Side-chain replacements in a minibinder against a Pseudomonas tail fiber assembly protein

The target is a tail fiber assembly protein from Pseudomonas: MRTFAQIQDEKLHWKFEQEDAPDFAENLVIVEITDLAPMPEEGWSYEGGDFMPPPPPTAEEIMARIQAKIAVERQQADDAIAPLQDAVDIDDATDTEILLLKNWKKFRVALNRLADQPGYPTSIEWPPIPT

The starting minibinder, our first baseline, is: SRYNRKLIESAVNELIEKGEDKELLEKIKELLKELADAFMEGKVKEMEKIIKKIKKLSPDVEIHPSKSKNSVFVIIPTPRGNQAKFLLDRKKKN

Predicted complex (target, then binder):
């Protein structure tokens, strides 16, 4: 069993195992990593034939990513709510639309309360996206 | 094959359990099962049609058939940063 890494943007993009040499498309840069120690993982940088683990994120980077994700998901909720709320406001909402509206509002409330979770910010339970 | 279909089921269900968009992922899962069937039967034109359907639903899904058509590597990234990655294998029929 041999282990291979596909390199993309100077990073290990995906890792896979097979017995034979891979024959994927020629534009995919693939290197064998079978005997490397430590075994490289996805997301490691690759430069000059060497794999390097990423540095751990700083507390500031972690918080910035959390705030960016909240903003994106808040916007998604606001965009979904607007037409559903319009339908309710004119007494033309279906039962399905009423339920979906409630679930999107629950989603926004859960986003606003992420900091109240006992695992915040290191272990966050993100609210499921309503469908 | 049953192996490939189980692999798809397990990988996609793991994303659903992490709170990703269930409705979208169920559609992708069913299309991937169709892809696995077409792959096992060697139906290249049907594979291309199914890949286009998957890319229409989620443009960031990566599907990499090998040149020999004995394997297909699949990467399903999600907006929440989760990923499912797996290899479909023609040599694994059950």

Every structure here, and every gain, loss or neutral effect, is a computational estimate rather than a measurement.

1. Is there any binding benefit from S68D, F73N and R80K? The binder's S68 hydrogen-bonds to target D23, F73 rests against target W14, F16 and F24, and R80 forms a salt bridge with target E73. None is predicted: the set is a liability, with no reliable bound structure. Placing aspartate beside an acid, or asparagine among aromatic rings, may be costly.

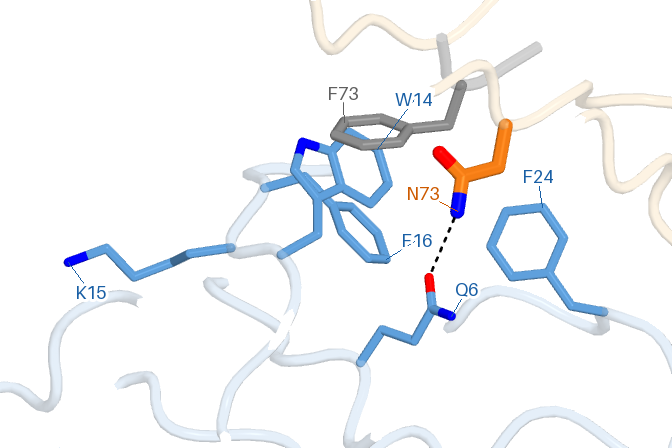
F73N is shown with target W14, F16 and F24, with the old side chain gray, the new one orange and target residues blue. Throughout, dashed lines are the polar contacts of just the one model drawn; a bond that most other predictions lack is treated as absent in the text.

2. The binder's D21 only grazes target T131, as L87 does target E17 and F24. Is it true that D21G with L87I would impair recognition? True, as modelled, and the binder's placement becomes uncertain. Such faint contacts do not explain the loss.

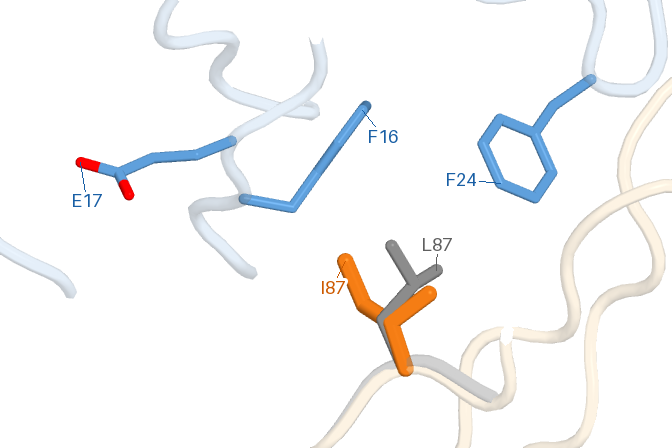
L87I is overlaid on the baseline's pose beside target F16, E17 and F24.

3. The binder's H64, on the first strand, lies against target W14, F24 and L28. What, is the effect of H64D, combined with F73M at the aromatic patch and R80N at the salt bridge? Negative, the prediction says. No trustworthy complex emerges, though a carboxylate on that hydrophobic surface is a plausible cost.

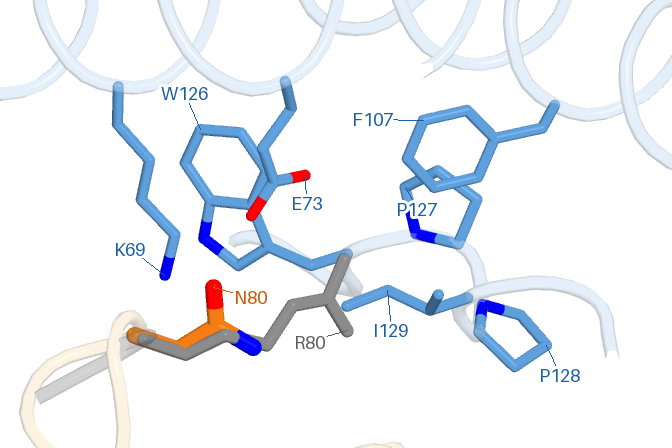
R80N is overlaid on the baseline's pose near target K69, E73, W126 and P127.

4. The binder's E62 hydrogen-bonds to target H13. Does binding gain from E62N, joined by F73Y and R80I? No, it is expected to suffer. Without a dependable structure, we cannot separate the shortened side chain, the added hydroxyl and the lost positive charge.

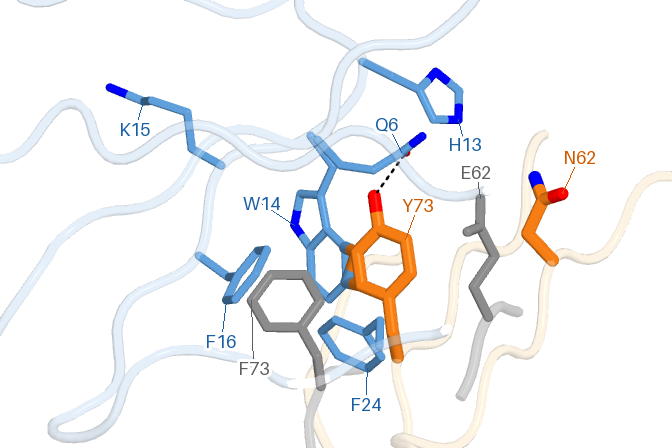
F73Y and E62N appear with target H13, W14, F16 and F24.

5. Would E62S, S68N and L87K impair recognition, given that the first two alter the partners of target H13 and D23? Yes, by prediction, and the binding arrangement is unresolved. Disturbed hydrogen bonds could be responsible, as could a charge near target F24.

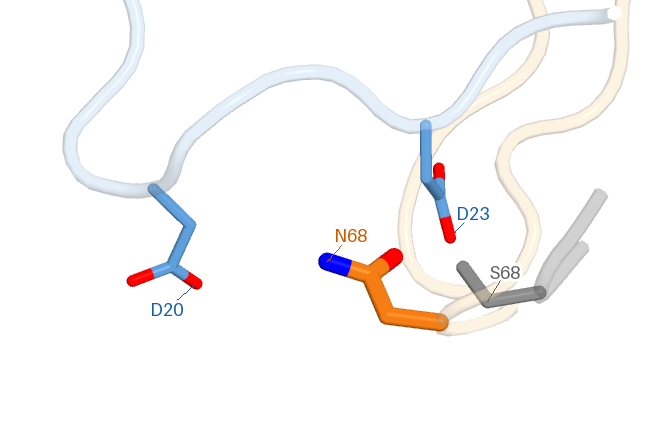
S68N is shown beside target D20 and D23.

6. What is the effect of H64M with F73Y, where both original rings touch target W14 and F24? Negative, as computed, with no settled pose, so the starting design remains the baseline. Both variants containing F73Y fare worse, hinting that a hydroxyl suits this patch poorly, but neither tests it alone.

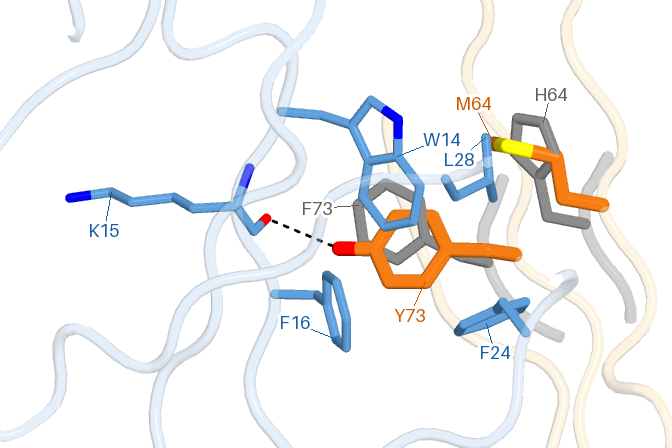
F73Y and H64M appear with target W14, F16, F24 and L28.

7. Is there any benefit from E23T, S66Q and K91R? The binder's E23 touches target T131, S66 sits against target D23 and F24, and K91 pairs with target D20. Yes, there is a predicted benefit, and this variant becomes the baseline. Q66 hydrogen-bonds to target Q18 and the backbone of D23 and reaches P22, while T23 and R91 hardly meet the target. Glutamine's longer polar reach from this loop may explain the gain, though it is not isolated.

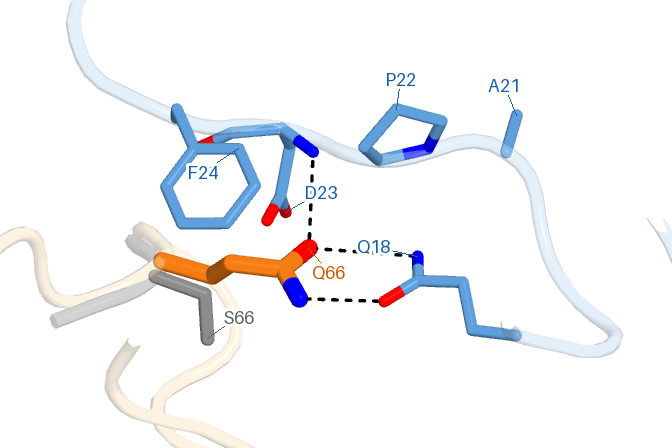
S66Q is shown with target Q18, P22, D23 and F24.

8. Suppose we claim that Q66S with F73M impairs recognition, since it removes that glutamine and the ring facing target W14, F16 and F24. True? True, in the model. The glutamine's hydrogen bonds vanish, M73 misses target F16, and binder H64 leaves target W14 and F24. Binder L87 picks up target W14 and F16, apparently without making up the difference.

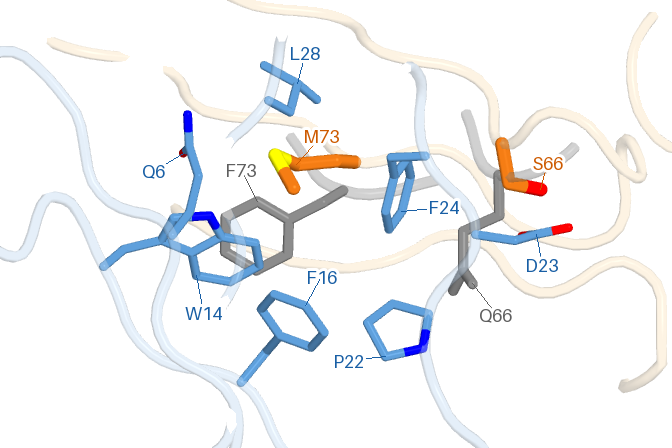
F73M and Q66S appear with target W14, F16, D23 and F24.

9. The binder's S71 and Q83 merely brush target Q18 and E42, respectively. What do S71L and Q83E do alongside F73M at the aromatic patch? Their predicted effect is negative. The complex is too uncertain for its contacts to supply a reason.

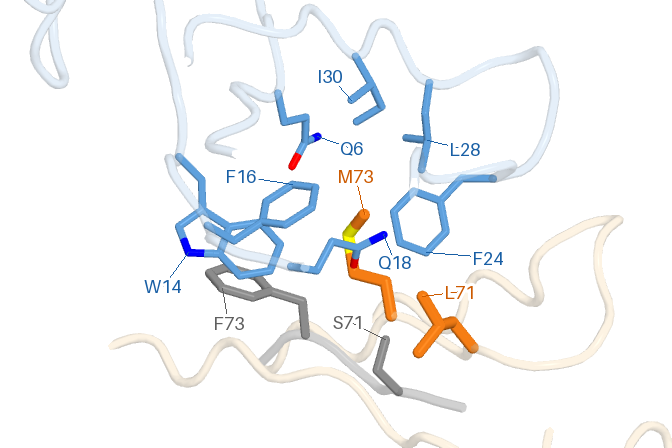
F73M and S71L appear with target W14, F16, Q18 and F24.

10. Does anything come of combining Q66S, S71L and F73M, where the old residues respectively bond to target Q18, skim it and cover the aromatic patch? Yes, binding is predicted to improve, giving a new baseline. On the second strand, L71 settles against target Q18 and F24, and M73 spans target Q6, W14, F24 and L28. Only S71L separates this from variant 8, so leucine makes the difference here, probably by covering surface that serine cannot reach. Context matters, since variant 9 carries it alongside Q66 and E83 and loses.

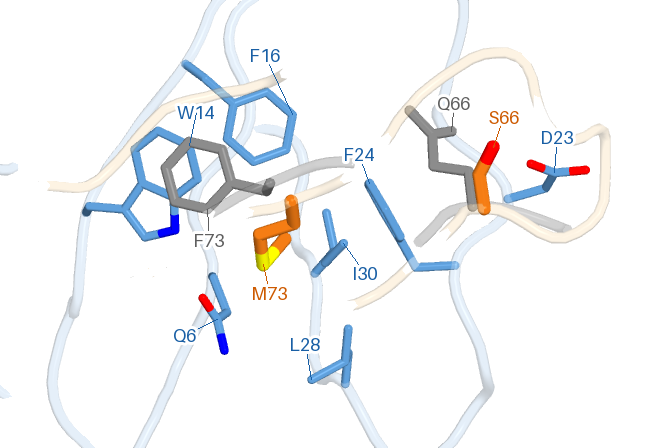
F73M and Q66S are shown with target Q6, W14, D23, F24 and L28.

11. The binder's H64 now leans on target L28, while F86 scarcely meets target W14. Is it true that H64F with F86A would impair recognition? True, and the predicted loss is large, leaving no credible pose. F86 may support the binder's own fold, which alanine would do poorly.

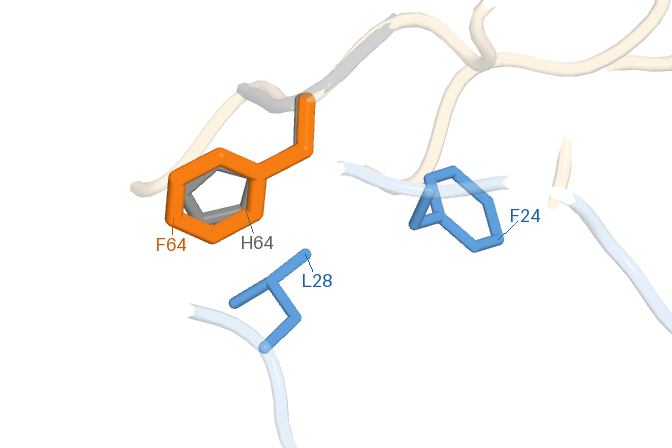
H64F is overlaid on the baseline's pose beside target F24 and L28.

12. What is the effect of N4Y, T23E and H64I? The binder's N4, in the first helix, has no lasting target contact, while T23 touches target T131 and H64 target L28. Negative, and strongly so in the prediction. The binder cannot be placed reliably, and the cause stays open.

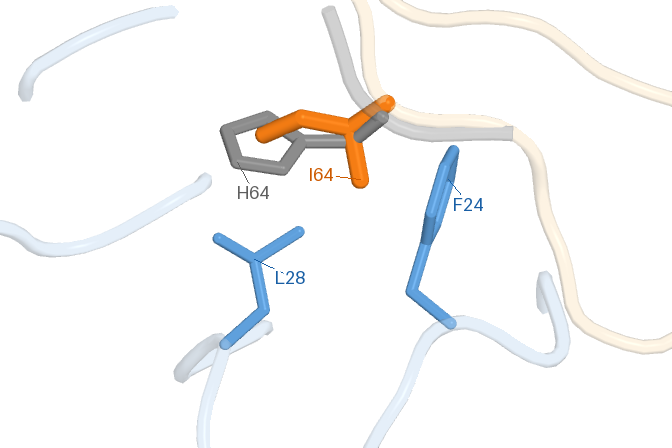
H64I is shown with target F24 and L28.

13. Is there any benefit from L71R with K85H? The binder's L71 covers target Q18 and F24, while K85 bonds to the backbone of target H13 and pairs with E42. None: they are a large predicted liability. R71 gains a salt bridge to target D20 but abandons F24. H85 loses the backbone bond and holds target E42 by a hydrogen bond instead. The new charge pair seems a poor trade for these losses.

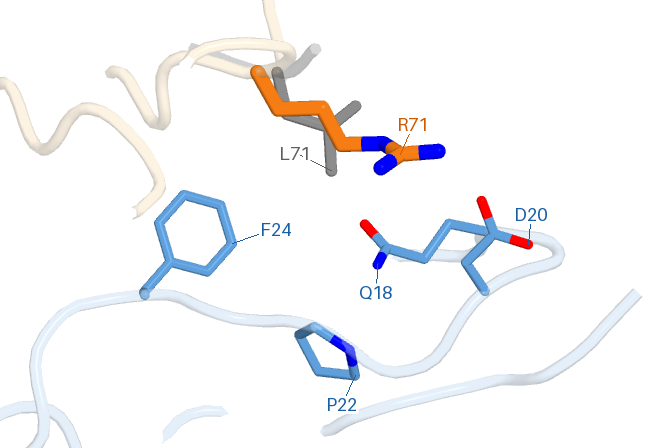
L71R appears with target Q18, D20, P22 and F24.

14. The binder's D21 lies just within reach of target T131, H64 touches target L28, and R91 hydrogen-bonds to target Q18. Would D21A, H64R and R91V impair recognition? Yes, severely, as computed, and no convincing complex results. Arginine may sit badly beside a leucine, and valine's side chain cannot hydrogen-bond.

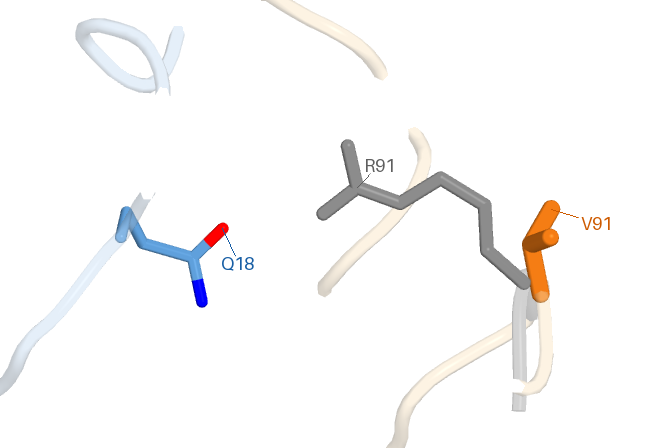
R91V is overlaid on the baseline's pose near target Q18.

15. What is the effect of T23E, H64F and R80E? Besides the contacts with target T131 and L28, this involves R80, which meets target K69, E73, P127 and I129. Neutral, by prediction, so the baseline stays. E23 and E80 make no lasting contact, while F64 adds target F24 and binder Q83 bonds to target H13. Gains may offset losses. Tolerance of H64F here also points toward F86A as the trouble in variant 11.

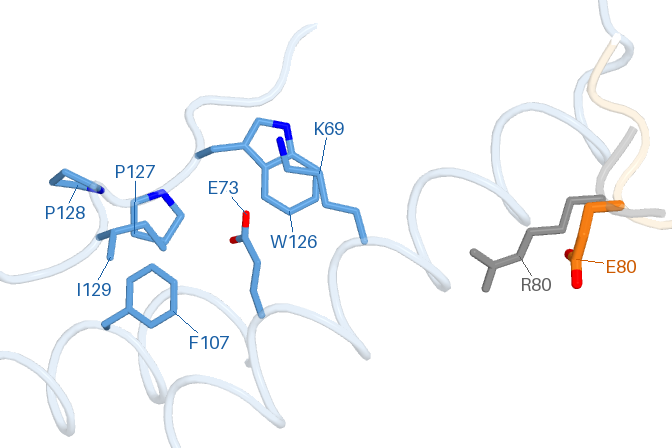
R80E is shown with target K69, E73, P127 and I129.

16. Does binding benefit from E14S, at a helix position with no steady target contact, plus R80N, which again removes the partner of target E73? No benefit and no harm are predicted, and neither replacement is kept. N80 lets go of the target, and the only gain is binder K85 touching target H13. The arginine's contacts therefore seem dispensable on this baseline, perhaps because repulsion from target K69 offsets them.

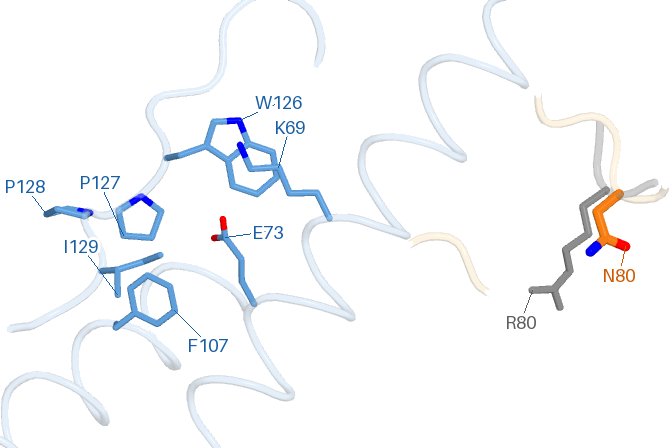
R80N appears with target K69, E73, P127 and I129.

17. The binder's Q83, on the third strand, only skims target H13, and R91 bonds to target Q18. Is it true that Q83E with R91K would impair recognition? Not true: predicted recognition improves greatly, and this becomes the baseline. E83 presses against target H13 and hydrogen-bonds to it, K91 regains the salt bridge with target D20, and L71 extends to target P22. Carboxylate is a good acceptor for histidine, but either replacement could carry the gain.

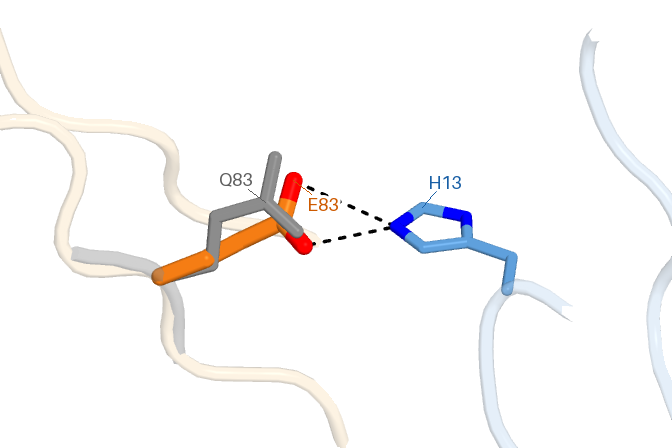
Q83E is shown beside target H13.

18. What, comes of S66K, L71I and I75L? The binder's S66 adjoins target D23 and F24, L71 covers target Q18, P22 and F24, and I75 touches target H13. Negative, by a wide predicted margin, with no dependable structure. Lysine may crowd the loop, or altered branching may spoil the strand's fit.

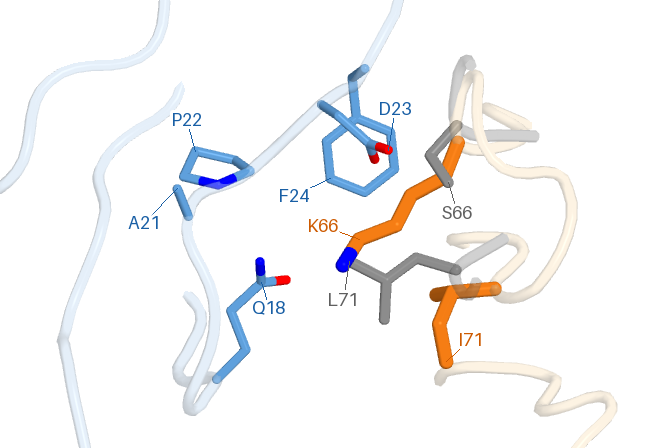
S66K and L71I appear with target Q18, P22, D23 and F24.

19. Is anything gained from H64Y with L87F, where H64 touches target L28 and L87 nestles among target W14, F16, Q18 and F24? No, the pair is a major predicted liability. Y64 adds target F24, but F87 loses target Q18, binder L71 leaves target Q18 and P22, and binder K67 loses its salt bridge to target E26. The larger rings may push their neighbours out of place.

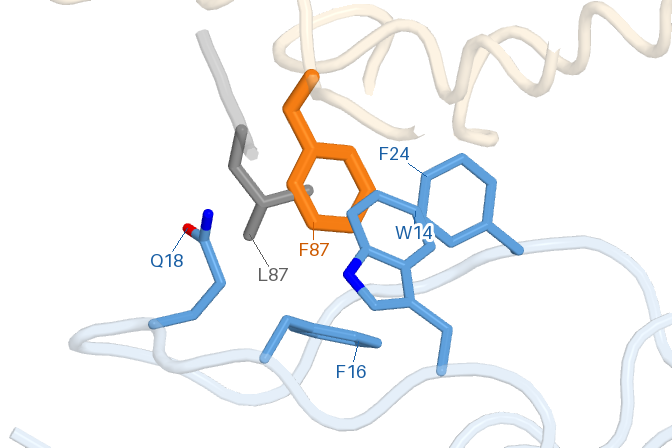
L87F is shown with target W14, F16, Q18 and F24.

The best design overall is variant 17, which differs from the start by E23T, S71L, F73M and Q83E and is predicted to bind far better: SRYNRKLIESAVNELIEKGEDKTLLEKIKELLKELADAFMEGKVKEMEKIIKKIKKLSPDVEIHPSKSKNLVMVIIPTPRGNEAKFLLDRKKKN

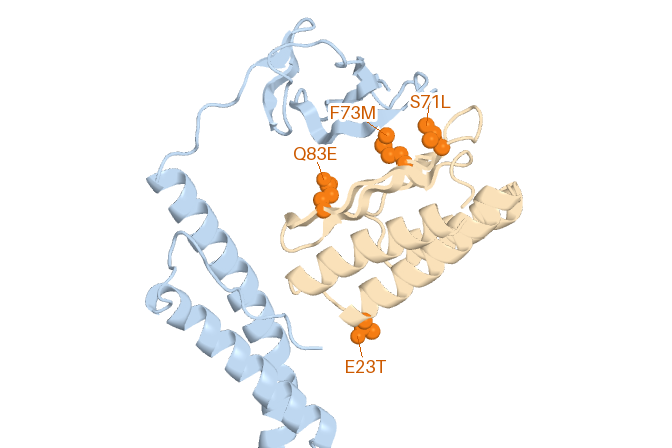
The whole final complex shows the target in pale blue, the binder in pale orange and the side chains that differ from the start as orange spheres.

What, then, does this target want? The predictions favor flexible, medium-sized hydrophobic side chains over its W14, F16 and F24, supplied by the binder's L71, M73 and L87. Leucine at 71 has the most direct support, and methionine at 73 appears in a winning variant only alongside it. Binder H64 and I75 flank this patch, touching target L28 and H13.

Around the patch, the predictions favor matched polar partners. The binder's loop of S66, K67 and S68 holds target D23, lysines at 67, 85 and 91 pair with target E26, E42 and D20, and glutamate at 83 hydrogen-bonds to target H13. Binder position 80 appears tolerant despite its many contacts.

The predictions disfavor variants that put charged or small polar side chains on the hydrophobic patch, enlarge binder positions 64 and 87 together, or strip the ring from binder F86. Because these replacements come in groups, each warning applies most firmly to the combination tried.